# Fitting a helical minibinder to ribosome-binding factor A

A surface that mixes hydrophobic and charged groups poses a chemical problem: a binder must cover the former without stranding the latter away from water or a partner. The site considered here, on ribosome-binding factor A from Bacteroidota, combined a helix bearing aromatic, aliphatic and acidic side chains with neighbouring strands that carried basic ones.

Target sequence: MESKRQQKFSRLIQKELADIFQREVPHLFGGAYISVSVVRVSPDLGVAKVYLSIMMAQNNEAVLQEVRINSKTIRHQLAQRIKNQVRIIPELIFYLDDTAEYAAKIDKLFDNLEIPPASEDDEDDETYPNK

Starting binder, 71 residues: HLSPAERSRAQRRPEALEIIVNLHRAIIATADDDPARKRALFDDTMGQVREYLPDPGNFEVVRQELLKLIQ

Predicted complex (target, then binder):
Amino acid sequence: MESKRQQKFSRLIQKELADIFQREVPHLFGGAYISVSVVRVSPDLGVAKVYLSIMMAQNNEAVLQEVRINSKTIRHQLAQRIKNQVRIIPELIFYLDDTAEYAAKIDKLFDNLEIPPASEDDEDDETYPNK
Amino acid sequence: HLSPAERSRAQRRPEALEIIVNLHRAIIATADDDPARKRALFDDTMGQVREYLPDPGNFEVVRQELLKLIQ
């Protein structure tokens, strides 16, 4: 369970990182669209787990690796934006939020469930009651 | 032009999908060392989607898929 301080810090980090991905470093990731879906900070505020939603990319894992390679640059940008508001600049650990892909998987699963072979019993040649 | 039943069915699918997507996001936001919390979220989600999946076979297919999120 997160404290109010953790929640406020998470919201601040989420807001600033979203802007950083849009304004400061978009060139590093080709045409991929990166948004920040969830930020969870440790109780001491020293570590931030950052979950990224990646769209318009051929390989989301490759984009995630580019983000990780550039983590020092991204953290530096974050620090410049929040240093006057906080005493601690957290280490950033990036993860993939595959929620969009998961939603598409479930939506496709629903397609299969909404079209059951309901008429198979009616097509049994062994019996031919018309029902 | 759509019957009330057809409109209701069309609306149910987006609602069920949103409930499941919320589980996925909630699991992502849950600490790795809190399996009881993850299980509670899963159980609550399955209770919510029950009305959208009245066929027991369909419900079990969805249940097995969502169970992977907490394993």
């Amino acid at each position: 369970m997160e404290s109010k301080r953790q929640q406020k810090f998470s919201r601040l980090i989420q807001k600033e990182l979203a802007d950083i991905f849009q304004r400061e470093v978009p060139h590093l990731f080709g045409g991929a669209y990166i948004s920040v879906s969830v930020v969870r900070v440790s109780p001491d505020l020293g570590v931030a787990k950052v979950y990224l939603s990646i769209m318009m990319a051929q390989n989301n894992e490759a984009v995630l690796q580019e983000v990780r390679i550039n983590s020092k640059t991204i953290r530096h940008q974050l620090a410049q934006r929040i240093k006057n508001q906080v005493r601690i600049i957290p280490e950033l650990i990036f993860y993939l939020d595959d929620t969009a892909e998961y939603a598409a998987k479930i939506d496709k699963l629903f397609d299969n469930l909404e079209i059951p072979p309901a008429s198979e019993d009616d097509e049994d040649d062994e019996t031919y009651p018309n029902k | 032009h759509l019957s009330p039943a057809e409109r209701s069915r069309a609306q149910r699918r987006p609602e069920a999908l949103e409930i499941i997507v919320n589980l996925h996001r909630a699991i992502i936001a849950t600490a790795d060392d809190d399996p009881a919390r993850k299980r509670a979220l899963f159980d609550d989600t399955m209770g919510q989607v029950r009305e959208y999946l009245p066929d027991p076979g369909n419900f079990e297919v969805v249940r097995q898929e969502l169970l992977k999120l907490i394993q």

All structures and outcomes below were computed rather than measured, and real binding may differ. Each variant was made from, and compared with, the best design so far, called the template.

## A16K/V61M/V62D/E65F

The A16K/V61M/V62D/E65F variant's predicted affinity fell sharply, and it could not be placed reliably on the target. In the template, Ala16 lay against target Phe110, Val61 against target Leu109 and Leu113, and Glu65 paired with target Lys105. Placing charges beside this hydrophobic patch while removing a salt bridge was plausibly costly.

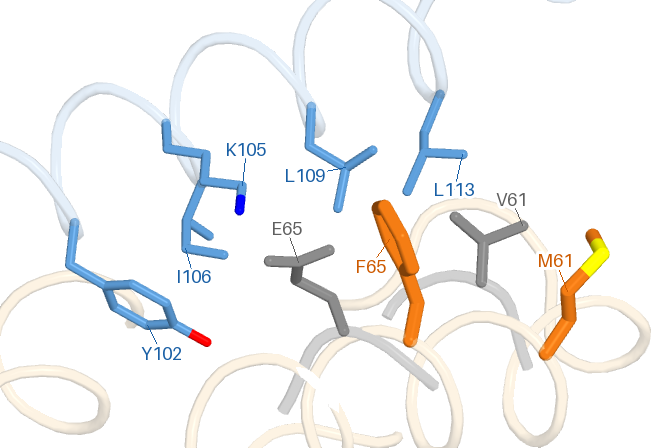
E65F and V61M laid onto the template's pose near target Lys105, Leu109 and Leu113, with old side chains gray, new ones orange and target residues blue. Here and below, any dashes link polar atoms that lie close in one sampled model; the description keeps to bonds found in a majority of the models.

## A16L/A31M/E65D/L69R

Engineered into the template, A16L/A31M/E65D/L69R roughly preserved predicted binding. Leu16 reached target Ile115, Met31 met target Glu2, Val41 and Ser42, Asp65 kept the bridge to target Lys105, and Arg69 paired with target Asp98. However, the binder shifted and its His24 lost a hydrogen bond to target Thr99, perhaps offsetting these additions. The edits were not kept.

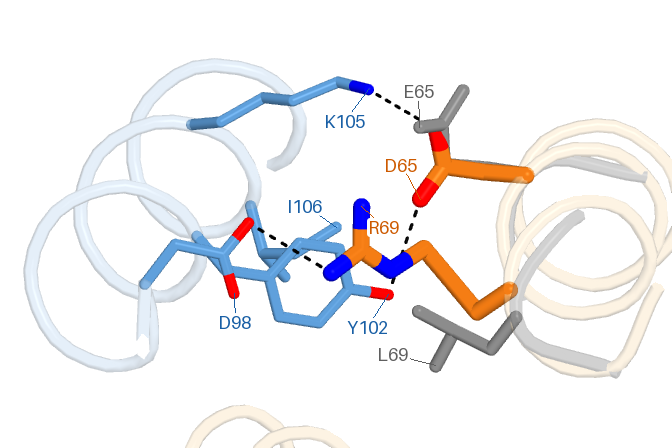
E65D and L69R near target Asp98, Tyr102 and Lys105, with the template laid onto the new pose.

## H24N/E65I

For H24N/E65I, the computed result was a loss of binding relative to the template. His24 had hydrogen-bonded to target Asp98 and Thr99 and rested against Tyr102, whereas the smaller Asn24 reached only Thr99. Ile65 traded the bridge to target Lys105 for nonpolar contact with Tyr102, Lys105 and Ile106. Either edit could have been responsible.

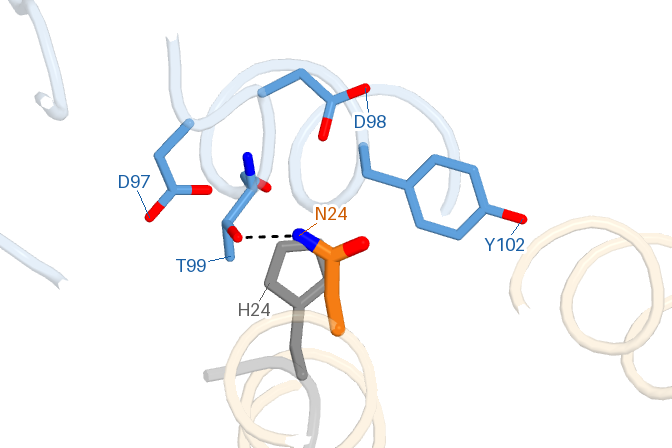
H24N beside target Asp98, Thr99 and Tyr102.

## A31P/V62L

Bearing A31P/V62L, the binder was predicted to bind about as strongly as before. Pro31, like alanine, only grazed target Arg40. Leu62 reached target Phe110, but neighbouring Val61 lost contact with target Leu109, suggesting that packing had merely been redistributed. The template stayed unchanged.

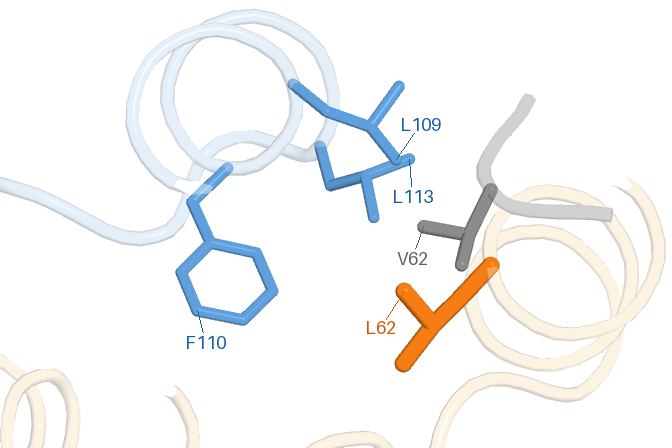
V62L beside target Leu109, Phe110 and Leu113.

## L53Y/V61L

The L53Y/V61L variant's predicted affinity was essentially maintained. In a shifted pose, the binder's loop residue Tyr53 covered target Phe110 and Leu113, which leucine had scarcely reached, while Leu61 kept target Leu113 but lost Leu109. Neither edit was carried forward.

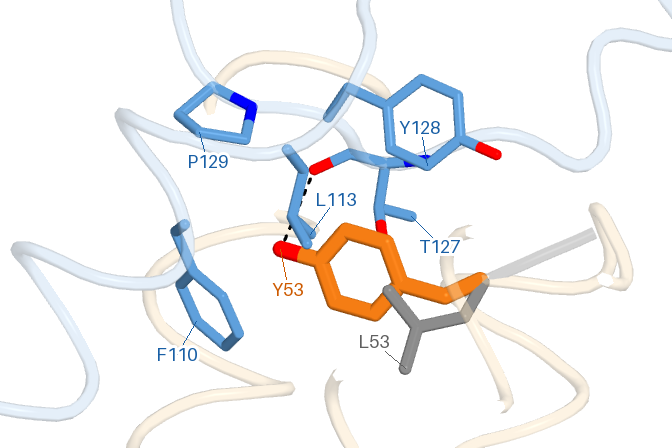
L53Y near target Phe110 and Leu113, with the template laid onto the new pose.

## A16L/T30Y

Introduced into the template, A16L/T30Y tightened predicted binding. Leu16, on the first helix, spanned target Phe110 and Ile115, where alanine had met only Phe110. Binder Ser8, Arg9 and Arg12 also engaged the target loop from Pro116 to Ala118, while Tyr30, like threonine, only brushed target Arg40.

Fuller hydrophobic coverage was a reasonable explanation, but A16L had already appeared in a variant that brought no gain, so it could not take sole credit. This variant became the template.

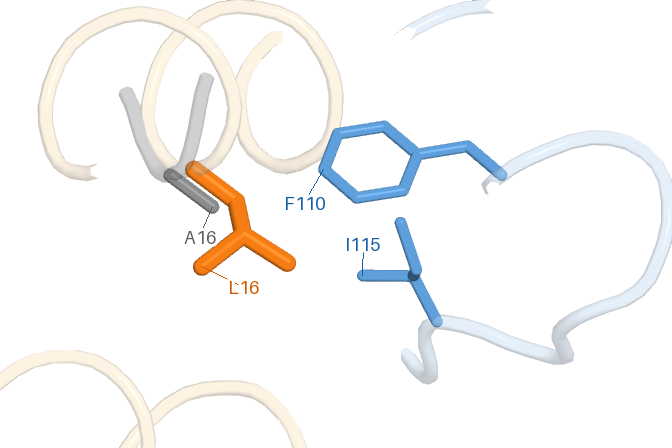
A16L beside target Phe110 and Ile115, with the earlier binder laid onto the new pose.

## R13M/L17I

For R13M/L17I, modelled binding fell below that of the new template. Arg13 had formed salt bridges with target Asp107 and Asp111 while lying across Phe110 and Ile115. Methionine reproduced only the nonpolar part of that role. Ile17 also lost leucine's contacts with target Ala103 and Asp107.

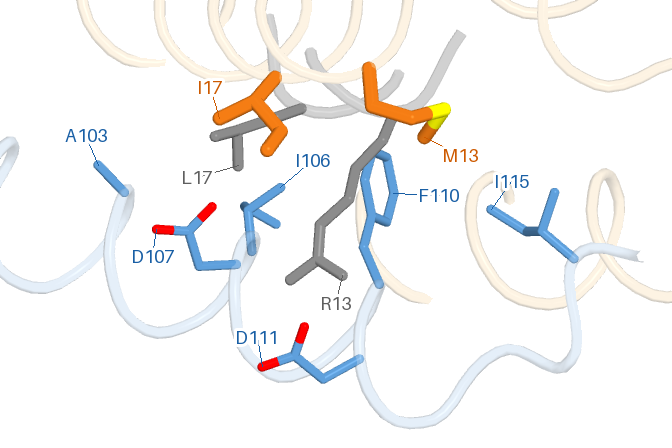
R13M and L17I near target Ile106, Asp107, Phe110 and Asp111.

## P4D/L16K

With P4D/L16K, the binder was expected to bind far less strongly, and no dependable pose emerged. Pro4 had made no lasting contact, whereas Leu16 had covered target Phe110 and Ile115. Both variants containing Lys16 thus fared very poorly, suggesting that this patch could not repay the cost of stripping water from a charged amine.

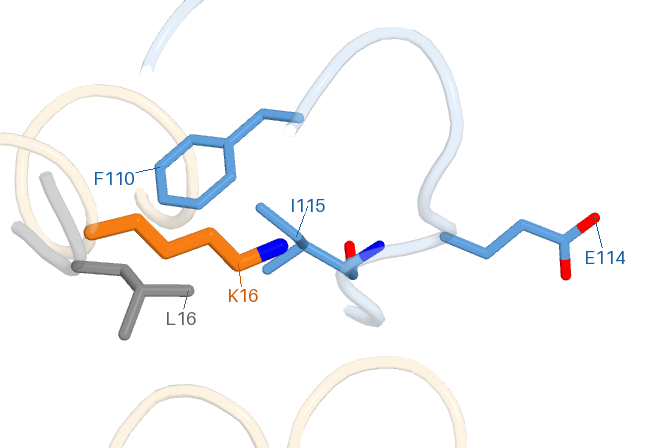
L16K laid onto the template's pose near target Phe110, Glu114 and Ile115.

## R9E/D33A

The R9E/D33A variant's predicted affinity decreased. Arg9 had rested on target Pro117, and the binder's loop residue Asp33 had paired with target Arg40 and Lys49. Neither replacement held a steady contact, so the loss could have arisen at either end of the interface.

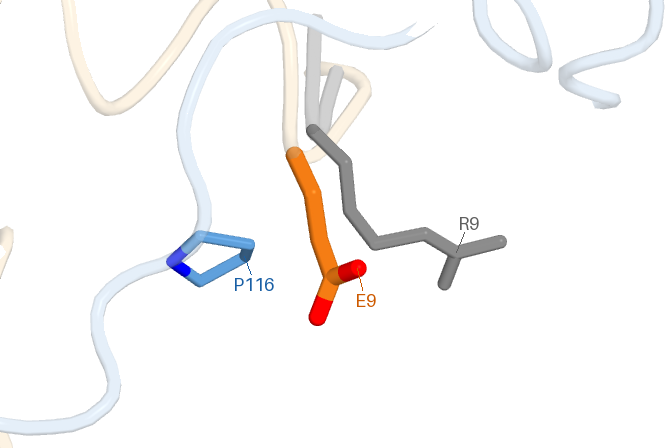
R9E near target Pro116, with the template laid onto the new pose.

## L17F/I28L

Built into the template, L17F/I28L loosened predicted binding. Phe17 still met target Ala103, Ile106, Asp107 and Phe110, and Leu28 still met target Val38, Tyr51 and Asp97. Apart from binder Val61 parting from target Leu113, the contacts offered little explanation.

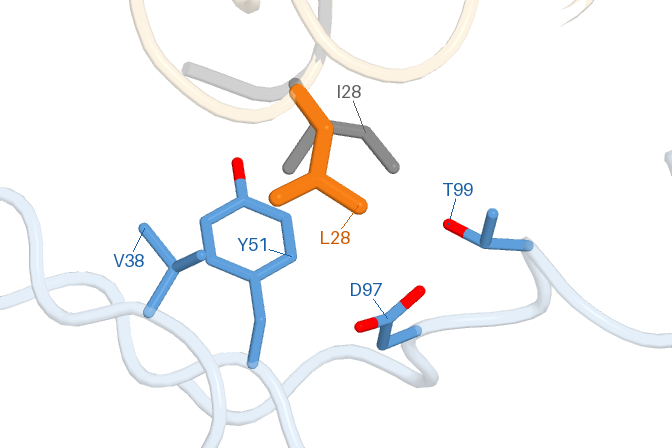
I28L beside target Val38, Tyr51 and Asp97.

## R13N/A29W/D32I/D33R

For R13N/A29W/D32I/D33R, the prediction was a large loss of binding. The binder shifted, Asn13 retained none of arginine's contacts, and Ile32 gave up a hydrogen bond to target Tyr51. D33R reversed a charge that had complemented target Arg40 and Lys49. Trp29 gained contacts with target Val38 and Arg40, apparently too little to compensate.

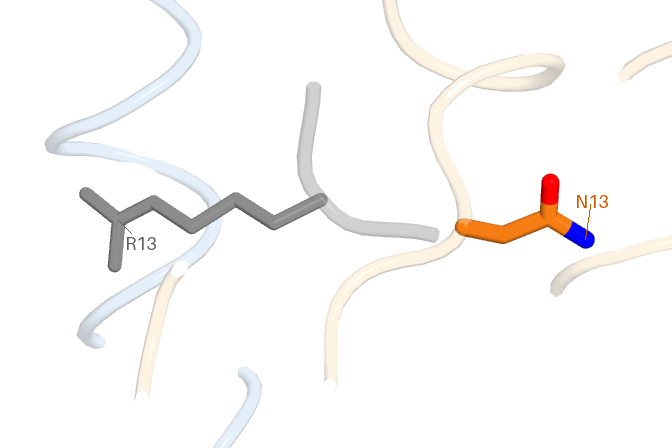
R13N with the template laid onto the new pose and no target residue near enough to draw.

## R9N/R12K/L17V/D33S

Carrying R9N/R12K/L17V/D33S, the binder was predicted to bind less strongly. Asn9 and Lys12 lost the arginines' hold on the target loop around Pro117. The short Val17 reached only target Phe110, and neutral Ser33 could not form salt bridges with target Arg40 and Lys49. Every edit removed contacts, and their costs could not be separated.

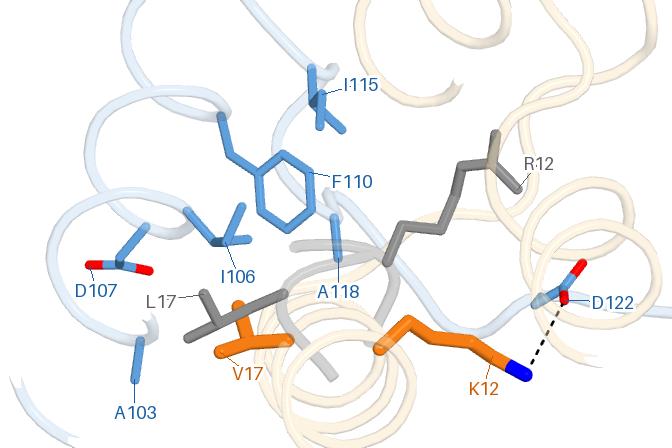
L17V and R12K with target Ile106, Phe110, Ile115 and Ala118.

## R13K/D33Y

The R13K/D33Y variant's computed affinity decreased. Lys13 preserved the bridges to target Asp107 and Asp111 but lacked arginine's hydrogen bond to the Asp107 backbone, perhaps because an amine spans less space than a guanidinium group. Tyr33 touched target Lys49 without replacing aspartate's ion pairs. Every replacement of Asp33 had accompanied a loss, though never as a lone edit.

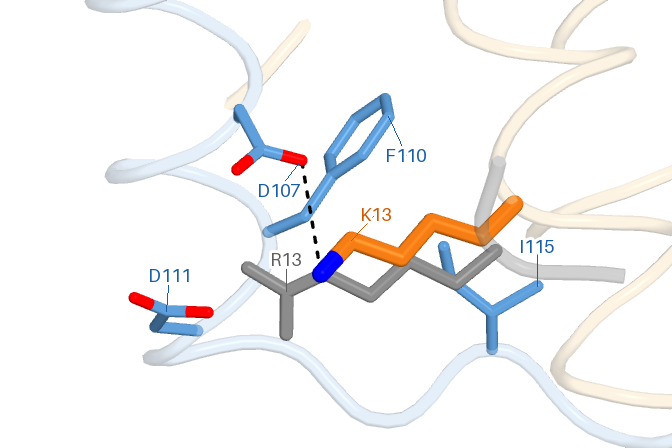
R13K beside target Asp107, Phe110, Asp111 and Ile115.

## A5R/L17R/H24F/A29L

Engineered into the template, A5R/L17R/H24F/A29L strengthened predicted binding. Arg17 gave up target Ala103 and Ile106 but kept Phe110 and formed a salt bridge with Asp107, a dual role suited to its long stem and charged tip. Phe24 lost histidine's hydrogen bonds yet still lay against target Asp98, Thr99 and Tyr102, suggesting that a ring mattered more there than polarity. Leu29 met target Tyr51, and its backbone hydrogen-bonded to target Arg40. Arg5 only skimmed target Asp124.

As the binder shifted, its Arg25 paired with target Asp97 and its Asp32 with target Arg40 and Lys49, while its Ser8 and Arg12 released the target loop. No edit was isolated, and all four passed into the new template.

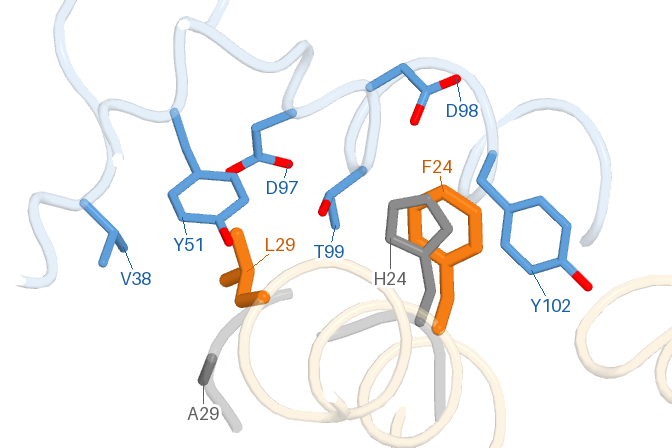
H24F and A29L near target Tyr51, Asp98, Thr99 and Tyr102.

## P54T/E65V

For P54T/E65V, modelled binding dropped far below the template's, with no reliable placement on the target. Glu65, on the third helix, had paired with target Lys105 and touched Leu109. Hydrophobic replacements for it consistently accompanied losses while aspartate had been tolerated, which pointed to a need for the charge. Pro54 had no steady contact but may have shaped the binder's loop.

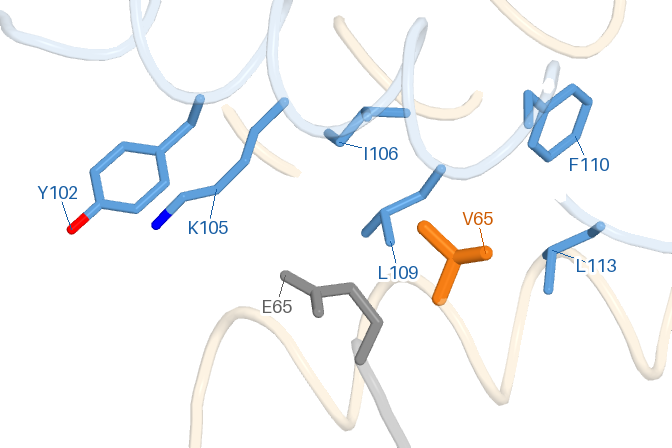
E65V near target Tyr102, Lys105 and Leu109.

## R12F/I28L/Y52F/N58D

Bearing R12F/I28L/Y52F/N58D, the binder was expected to bind much less strongly. Asn58 had lain against target Leu113 and hydrogen-bonded to the Glu114 backbone, whereas Asp58 scarcely reached Leu113. Leu28 added contact with target Tyr51, and neither new phenylalanine engaged the target. These modest changes did not explain the size of the loss.

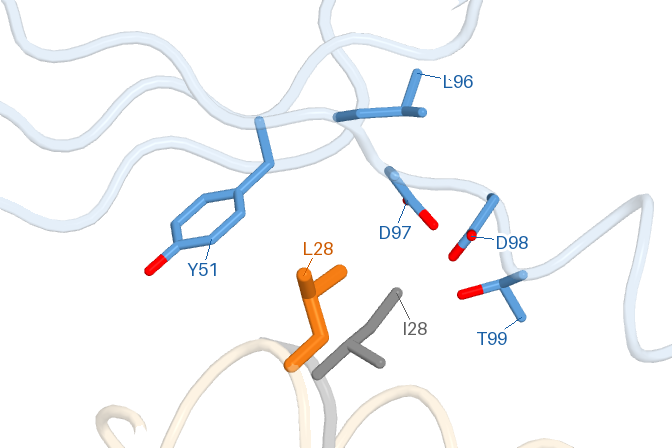
I28L beside target Tyr51, Asp97 and Thr99.

## A31P/N58D

The A31P/N58D variant's predicted affinity decreased. This time Asp58 kept asparagine's contacts, and Pro31 gained one with target Tyr95, but binder Asp32 lost its bridge to target Arg40. That loss, or a new negative charge near target Glu114, might have been responsible.

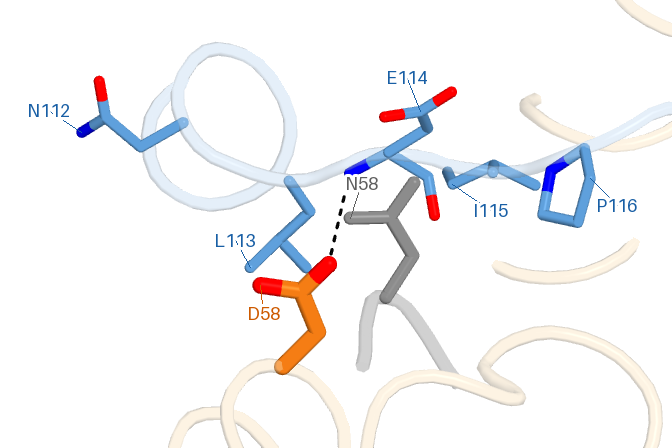
N58D beside target Leu113 and Glu114.

## I19T/F24K/L29A/L66P

Placed in the template, I19T/F24K/L29A/L66P weakened predicted binding. Lys24 kept the ring's neighbours and added a bridge to target Asp98, but Ala29 lost target Tyr51. Bridges from binder Arg25 to target Asp97 and from binder Asp32 to target Lys49 also disappeared. Positions 19 and 66 made little or no contact before or after, although proline may have disturbed the binder's third helix.

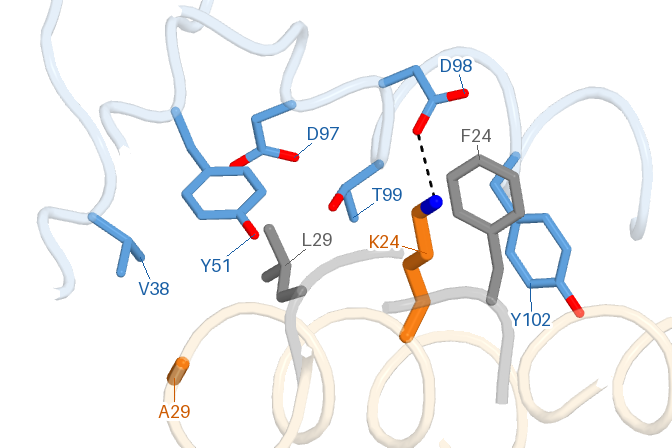
F24K and L29A near target Tyr51, Asp98 and Tyr102.

## The final design: A5R/A16L/L17R/H24F/A29L/T30Y

The best design combined A16L/T30Y with A5R/L17R/H24F/A29L. It was predicted to bind far better than the starting binder, and its interface was modelled with confidence.

Final sequence: HLSPRERSRAQRRPELREIIVNLFRAIILYADDDPARKRALFDDTMGQVREYLPDPGNFEVVRQELLKLIQ

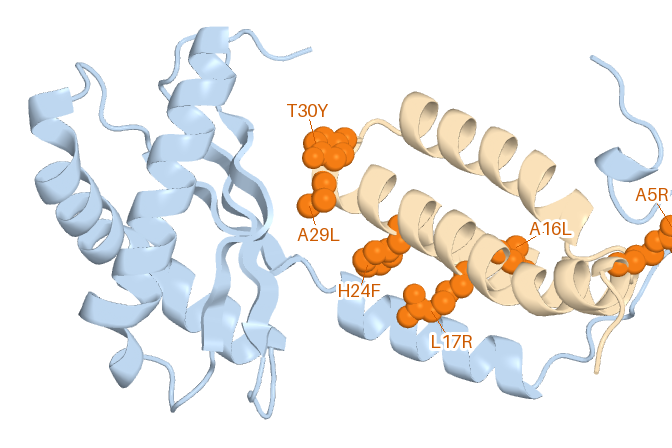
The final complex, with the target pale blue, the binder pale orange and side chains that differ from the start as orange spheres.

## What the predictions favored

The binder's first helix carried most of the interface. The predictions favored nonpolar side chains around target Phe110, supplied by binder Leu16 and Ile20, flanked by Arg13 and Arg17, which touched the same ring while pairing with target Asp111 and Asp107. Further along, they favored an aromatic residue at binder position 24 against target Tyr102, and leucine at 29 against target Tyr51.

Complementary charges completed the fit: an acidic binder loop at 32 and 33 for target Arg40 and Lys49, binder Arg25 for target Asp97, and a carboxylate at binder position 65 for target Lys105. Binder Asn58 and Val61 covered target Leu113.

Because edits always came in groups, these preferences remained inferences. On that evidence, the binder changes to avoid were lysine at 16, replacement of Arg13 or Asp33, asparagine or lysine at 24, leucine at 28, aspartate at 58 and a hydrophobic side chain at 65.